Side-chain changes in a minibinder against a bacterial nitroreductase family protein

The site on this bacterial nitroreductase family protein poses a problem of mixed chemistry. Its helices and neighboring loops present nonpolar side chains among acidic and basic ones, so a binder has to cover the oily surface while accommodating charges of both signs. All structures and binding effects described here are inferred by computation, and none is an experimental observation.

Target sequence: MEFNEILVNRRAIREYEDRDVPFSIIEDILQDACFAPTARNLQPCRFIIIRDRSFMKRISDECKKNLLADIINDPADPLREYESRFCDPQYNIFHNAPCVVYIVGSMGASLIDVDGALTAAYIMFSATARKLGTCWIGLGTHIRDQRIIDDMGIPKDYRIIAPITIGYPLEIPLAAERHDPVIVKIIQ

Starting binder, 67 residues: GLIEVLKKLLEKTDDPGMETLIRAVLKQAPKMSPERLRAYVPFAIAIFAESNEDDDDVEEIIELRNQ

Here is the predicted structure of the unmutated complex.
């Protein structure tokens, strides 16, 4: 797939086929993600690959519990419009994807959010090039139970940067409308 | 009623996240619509039933809900 096709075809996928992605393809995608630029080429991101659907459900339920508690305690919580969705026992925050990759990084790395976001973009582009779908699951950061954190294997002094689902798309949404770049100033 | 179900779940649960959620819901319950409060009960029961080994406790909670 040509680079321009990858750029225009990447979508946030929220419906996946009930079909596993071969582990070798996940490894190839993560190998491609190593080409993302990182501060001083430190490559500070670490990856947790989860292919166990029951463990993904355990994480989803944990995140939903914590999100609902936050919503109850704060009437101005911007996620309140999704309250009924989080209350639905059938709703899975990973959209029933066959795989989620958690990007984690050291809290001591001052540019870890930037490095992690670039790495996540390379994962999404590499998956798109292979006719796979991805979605950045921001809700998947809401884990507070230390038993789940330990079971995920998150290293000491590391935090979650981005959970990225990977799977075969069942439905591909229409492209979002995008405006032209807004150029504030040109200094010549 | 729904409050009694939530209180029983709070008594029985060993899940810290569920405990935190139920306490928050019970605190806000006087200000919540019945529809909003009712939305939390199926989720709370589903989580409890999956993690709880005592079928009598699960059945007791379901019977309370049905009252």
């Amino acid at each position: 797939m040509e680079f321009n096709e990858i750029l225009v075809n990447r979508r946030a996928i929220r419906e996946y086929e009930d079909r596993d992605v071969p582990f070798s393809i996940i490894e190839d995608i993560l190998q491609d993600a190593c080409f993302a630029p990182t501060a001083r080429n430190l490559q500070p991101c670490r990856f947790i690959i989860i292919r166990d659907r029951s463990f993904m459900k355990r994480i989803s339920d944990e995140c939903k519990k914590n999100l609902l508690a936050d919503i109850i305690n704060d009437p101005a919580d911007p996620l309140r419009e999704y309250e009924s969705r989080f209350c639905d026992p059938q709703y899975n925050i990973f959209h029933n994807a066959p795989c989620v990759v958690y990007i984690v990084g050291s809290m001591g790395a001052s540019l870890i959010d930037v490095d992690g976001a670039l790495t996540a973009a390379y994962i999404m582009f590499s998956a798109t090039a292979r006719k796979l779908g991805t979605c950045w699951i921001g809700l998947g950061t809401h884990i507070r139970d230390q038993r789940i954190i330990d079971d995920m294997g998150i290293p000491k002094d590391y935090r979650i940067i981005a959970p990225i689902t990977i799977g075969y798309p069942l439905e591909i949404p229409l492209a979002a409308e995008r405006h032209d770049p807004v150029i504030v100033k040109i200094i010549q | 009623g729904l409050i009694e179900v939530l209180k029983k779940l709070l008594e029985k649960t060993d899940d810290p996240g569920m405990e935190t959620l139920i306490r928050a819901v019970l605190k806000q319950a006087p200000k919540m619509s019945p529809e909003r409060l009712r939305a939390y009960v199926p989720f709370a029961i589903a989580i409890f039933a999956e993690s709880n080994e005592d079928d009598d406790d699960v059945e007791e909670i379901i019977e309370l809900r049905n009252q």

In the starting model, binder helix 2 lies along target K65, L68, A69 and I72, and the loop before it also reaches K65. Binder helix 3 runs from target E83 and C87 past L68 to D61 and K57. Each variant is made from the best design so far and compared with it. Mutations always refer to the binder.

The thing to know about R36I is that it is predicted to weaken the interaction with the target greatly. Binder R36, in helix 3, rests against target E83 and forms a salt bridge with it, although the like-charged R80 is close. Isoleucine can neither pair with the carboxylate nor reach as far. The variant has no reliable modeled placement, so its contacts are unknown, but the result suggests that the salt bridge outweighs any repulsion from R80. R36 stays.

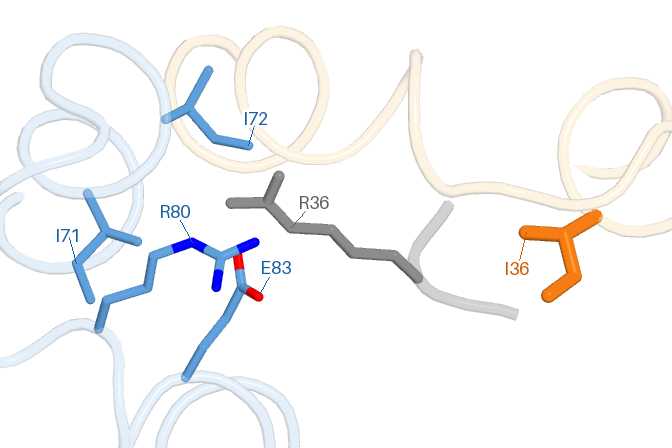
R36I laid onto the earlier design's pose near target R80 and E83, with the old side chain gray, the new one orange and target residues blue. Dashes in these pictures mark polar contacts in a single prediction; some don't hold up in repeat predictions, and the text doesn't count them.

Per the model, binding after D14L and D15E moves downward, and the pair is dropped. In the binder's loop, D14 only grazes target R147, while D15 forms a salt bridge with K65 near the acidic E62 and D145. Leucine removes a charge, and the longer glutamate may position its carboxylate less well. With no dependable pose for the variant, the two effects cannot be separated.

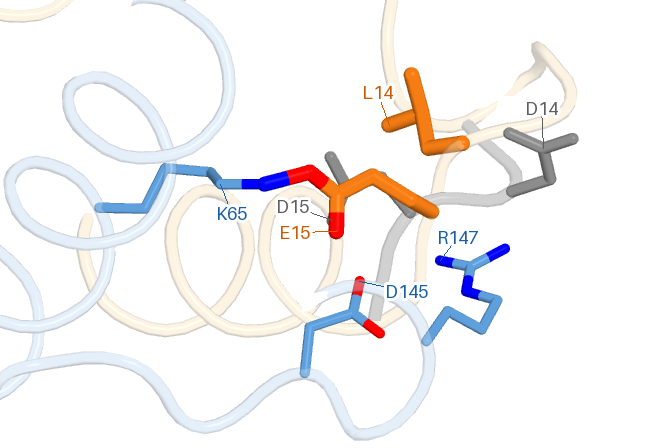
D14L and D15E with target K65, D145 and R147.

Modeling suggests that, upon G17W and A24N, the binder loses affinity. Both positions are in helix 2, where G17 lightly brushes target K65 and A24 sits against I72. Tryptophan may be too large for the space, and asparagine brings a polar amide to a nonpolar contact. The model cannot place this variant with confidence, so either could be responsible, and neither is kept.

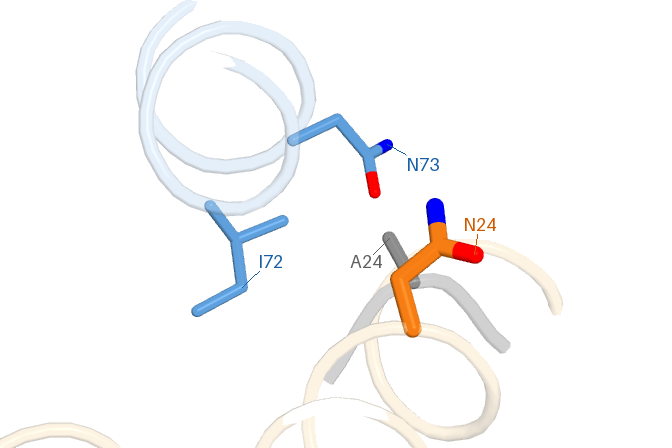
A24N with target I72 and N73.

Once L21Q and E50R are in place, the binder is expected to bind far more loosely. Binder L21, in helix 2, covers target L68 and A69, and E50, in helix 3, forms a salt bridge with K57. Glutamine makes a hydrophobic contact polar, while arginine sets a positive charge beside a lysine. Both are plausible costs, though the variant's pose is too uncertain to confirm either. The pair is discarded.

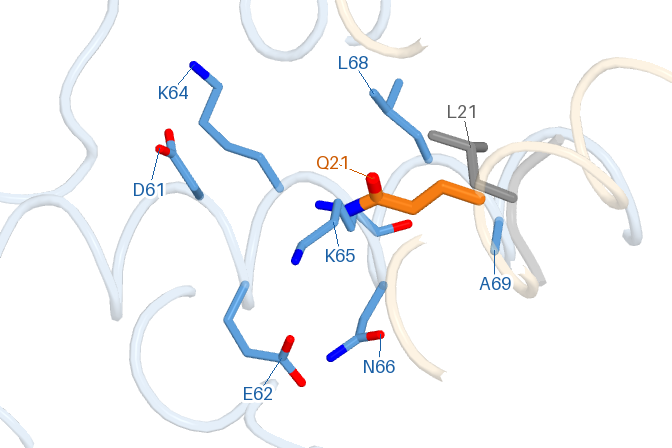
L21Q laid onto the earlier design's pose, among target residues including K65, L68 and A69.

The combination of G17S and A44I is predicted to strengthen the interaction. Where glycine offered almost nothing, binder S17 hydrogen-bonds to target E62 and N66 and lies against K65. A small hydroxyl side chain seems well suited to this polar spot. Position 44, in helix 3, makes no lasting target contact as either residue. Serine is the more visible explanation, but isoleucine could help from within the binder. Both carry forward in what is now the best design so far.

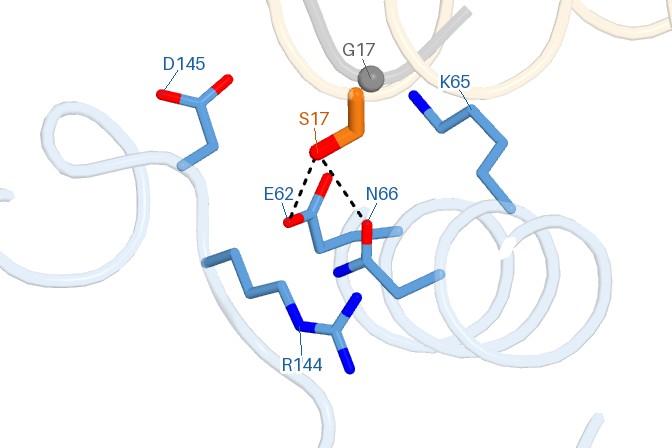
G17S with target E62, K65 and N66.

With Q28K and I47V, modeled binding moves upward, and both mutations are retained. Binder K28, in helix 2, leans on target I72 as glutamine did, presumably through its methylene groups. In helix 3, V47 keeps the contact with D61 and adds one with K65, although that addition does not persist in later models. These modest differences do not clearly explain the gain or assign it to one mutation.

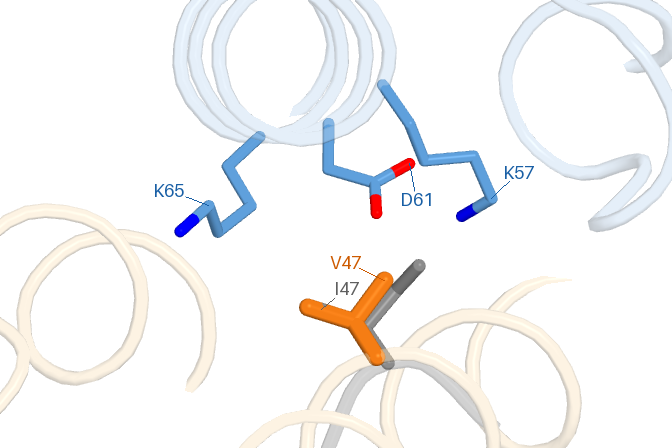
I47V with target K57, D61 and K65.

The calculations suggest that, upon A24G and A46Q, the binder loses affinity. Without its methyl group, binder position 24 only skims target I72 and N73. In helix 3, Q46 trades alanine's close fit against P89 for glancing contact with K57, D61 and P89. Farther off, the D14 backbone loses its hydrogen bond to target R147, and S17 loses its contacts with E62 and K65, which hints that the whole binder sits differently. Both alanines stay.

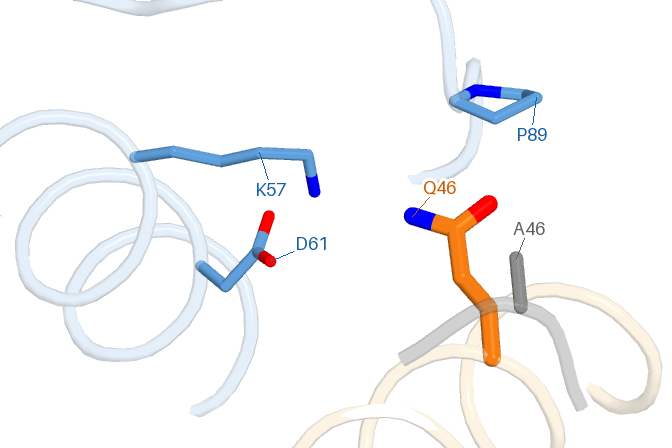
A46Q with target K57, D61 and P89.

With L6A in place, the binder is expected to bind about as before. Position 6 belongs to helix 1 and has no sustained contact with the target as leucine or alanine. Elsewhere, target I72 gains a contact with binder V25 and loses one with M32, an apparently even exchange. The mutation is not carried forward.

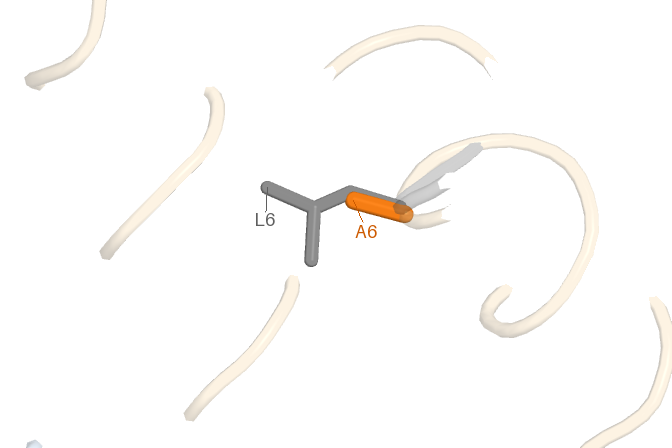
L6A, with no target residue near enough to be drawn.

The predicted effect of F43W with E50Q is a weaker interaction. Binder F43, in helix 3, nestles among target K64, K65, L68 and C87. Tryptophan keeps these neighbors and extends to D61 and P89, but binder A46 loses its own contact with P89. Q50 replaces the salt bridge to K57 with a hydrogen bond. The larger ring may crowd its surroundings, though the lost charge could also contribute. Touching more of the target does not help here, and the pair is set aside.

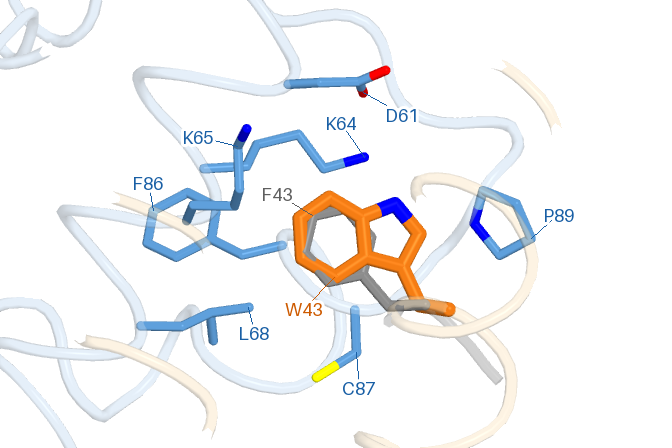
F43W with target D61, K64, K65, L68, C87 and P89.

Per the model, binding after D15S declines. Binder S15 still hydrogen-bonds to target K65, but the salt bridge is gone, along with the like-charge proximity to E62 and D145. Because this mutation is made alone, it suggests that pairing with K65 is worth more than relief from the neighboring acids. The aspartate remains.

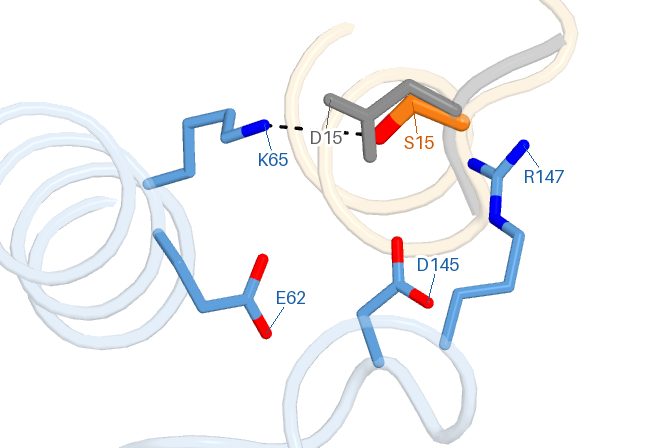
D15S with target E62, K65, D145 and R147.

Modeling indicates that, upon P42R, the binder gains affinity. Proline at this helix 3 position scarcely reaches target P89, whereas arginine lies against it. Replacing proline also restores a backbone amide hydrogen, which may steady the helix. Target D88 is nearby, but no salt bridge to it appears, so better packing and helix geometry are the likelier reasons. This variant becomes the best design so far.

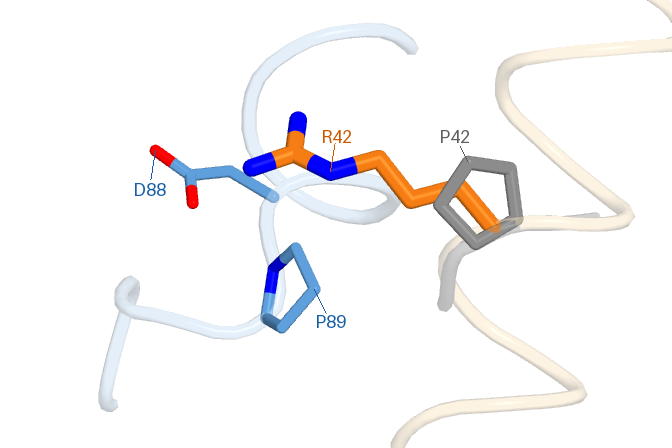
P42R with target D88 and P89.

Once M18L and E50A are introduced, the binder is expected to bind much as it did. In helix 2, L18 rests on target K65 just as methionine does. A50 gives up the salt bridge and hardly meets K57, but it also removes a negative charge near D61. These effects may cancel, unless leucine is masking a loss. Neither mutation is kept.

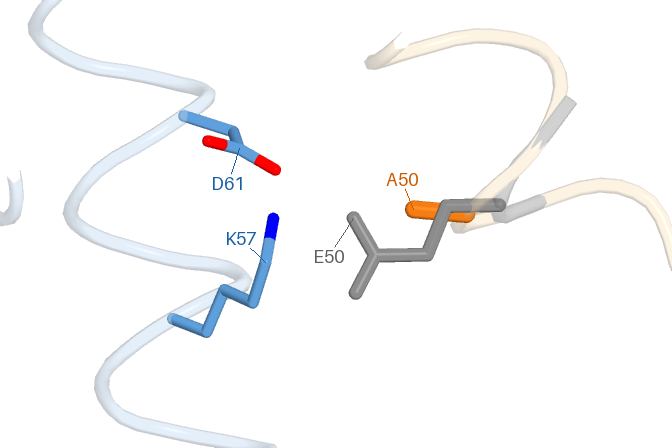
E50A with target K57 and D61.

The pairing of M18L with T20D is predicted to leave the interaction essentially unchanged. Binder L18 again contacts target K65, whose long aliphatic stem appears to accept either nonpolar partner. T20, in helix 2, has only a marginal contact with target A69, and aspartate has no consistent contact at all, so little seems to be at stake there. The best design so far stands.

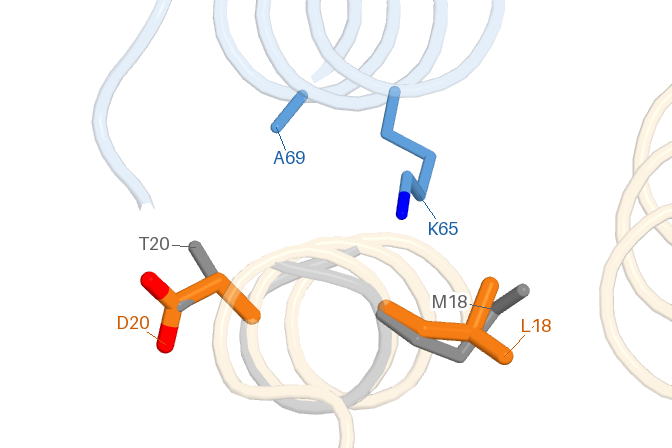
M18L and T20D with target K65 and A69.

After M18L and Y40L, computed binding moves neither up nor down to any clear degree. Binder Y40, in helix 3, contacts target L68, I72, E83 and C87, and hydrogen-bonds to E83. Leucine lets go of E83 but preserves the nonpolar contacts, while L18 stays on K65. Hydrophobic coverage therefore seems to matter more at position 40 than the hydrogen bond. This variant is also left behind.

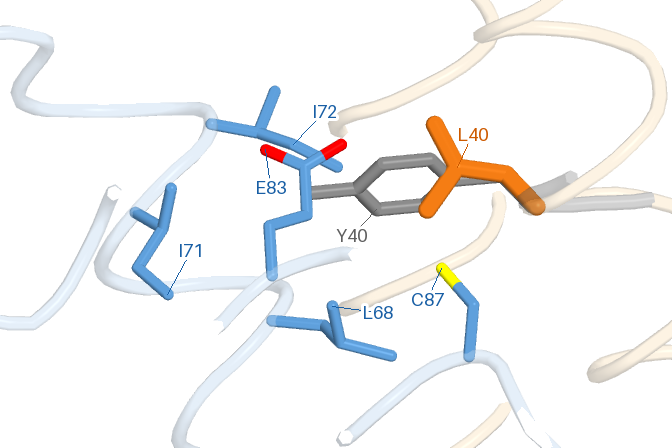
Y40L with target L68, I72, E83 and C87.

The model suggests that, upon V47F and E50F, the binder loses affinity. Binder F47 lies against target D61 and K65, and F50 lies against K57 without the salt bridge. Binder V25 gains contact with I72 as A24 loses it, and Y40 adds a hydrogen bond to the backbone of target L68. Since the variant containing E50A held level, the missing salt bridge is a doubtful explanation by itself, and aromatic bulk may fit this charged patch poorly. Neither mutation is retained.

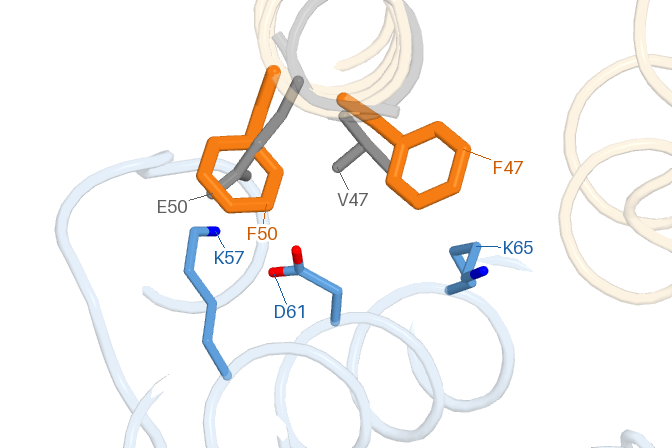
V47F and E50F with target K57, D61 and K65.

Once Y40W and F43Q are made, the binder is expected to bind much more loosely. Both original rings contact target L68 and C87 from helix 3. Tryptophan may overfill position 40, and glutamine removes a broad nonpolar surface at position 43. No trustworthy pose emerges to apportion the loss, and the pair is dropped.

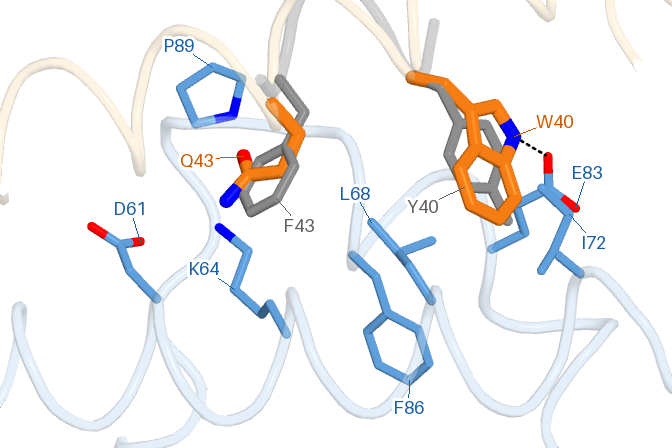
Y40W and F43Q with target residues including K64, L68, I72 and E83.

The best design overall is the P42R variant, which carries G17S, Q28K, P42R, A44I and I47V. It is predicted to bind far better than the starting design, and its interface is modeled with confidence.

Final binder: GLIEVLKKLLEKTDDPSMETLIRAVLKKAPKMSPERLRAYVRFIIAVFAESNEDDDDVEEIIELRNQ

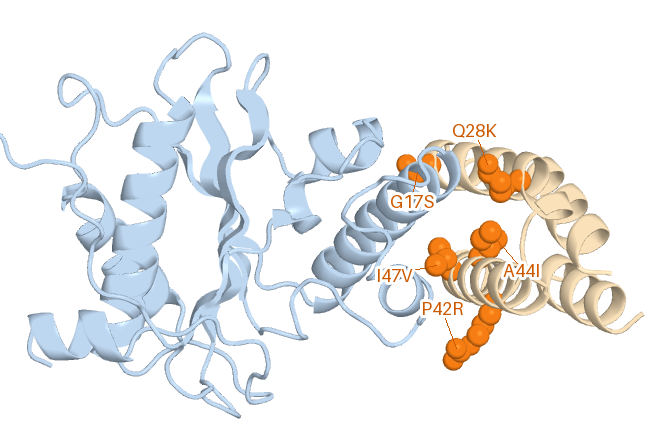
The whole final complex, with the target pale blue, the binder pale orange and side chains that differ from the start as orange spheres.

Taken together, the predictions favor a nonpolar center with paired charges around it. Binder L21, A24, Y40 and F43 together cover target L68, A69, I72 and C87. Position 40 appears to accept leucine as well as tyrosine, and position 18 leucine as well as methionine. The clearest single-mutation evidence supports arginine at 36 for target E83, aspartate at 15 for K65, and arginine over proline at 42 beside P89. On evidence from paired mutations, the models also favor serine at 17 for target E62 and N66, lysine at 28, isoleucine at 44, and compact side chains at 46 and 47. The salt bridge from binder E50 to target K57 seems dispensable.

The predictions argue against removing the charges at 15 and 36. More tentatively, because these mutations were never made alone, they disfavor polar amides at 21, 24, 43 and 46, glycine at 24, tryptophan at 17, 40 or 43, and arginine at 50 or phenylalanine at 47 and 50 beside the target's charged K57 and D61.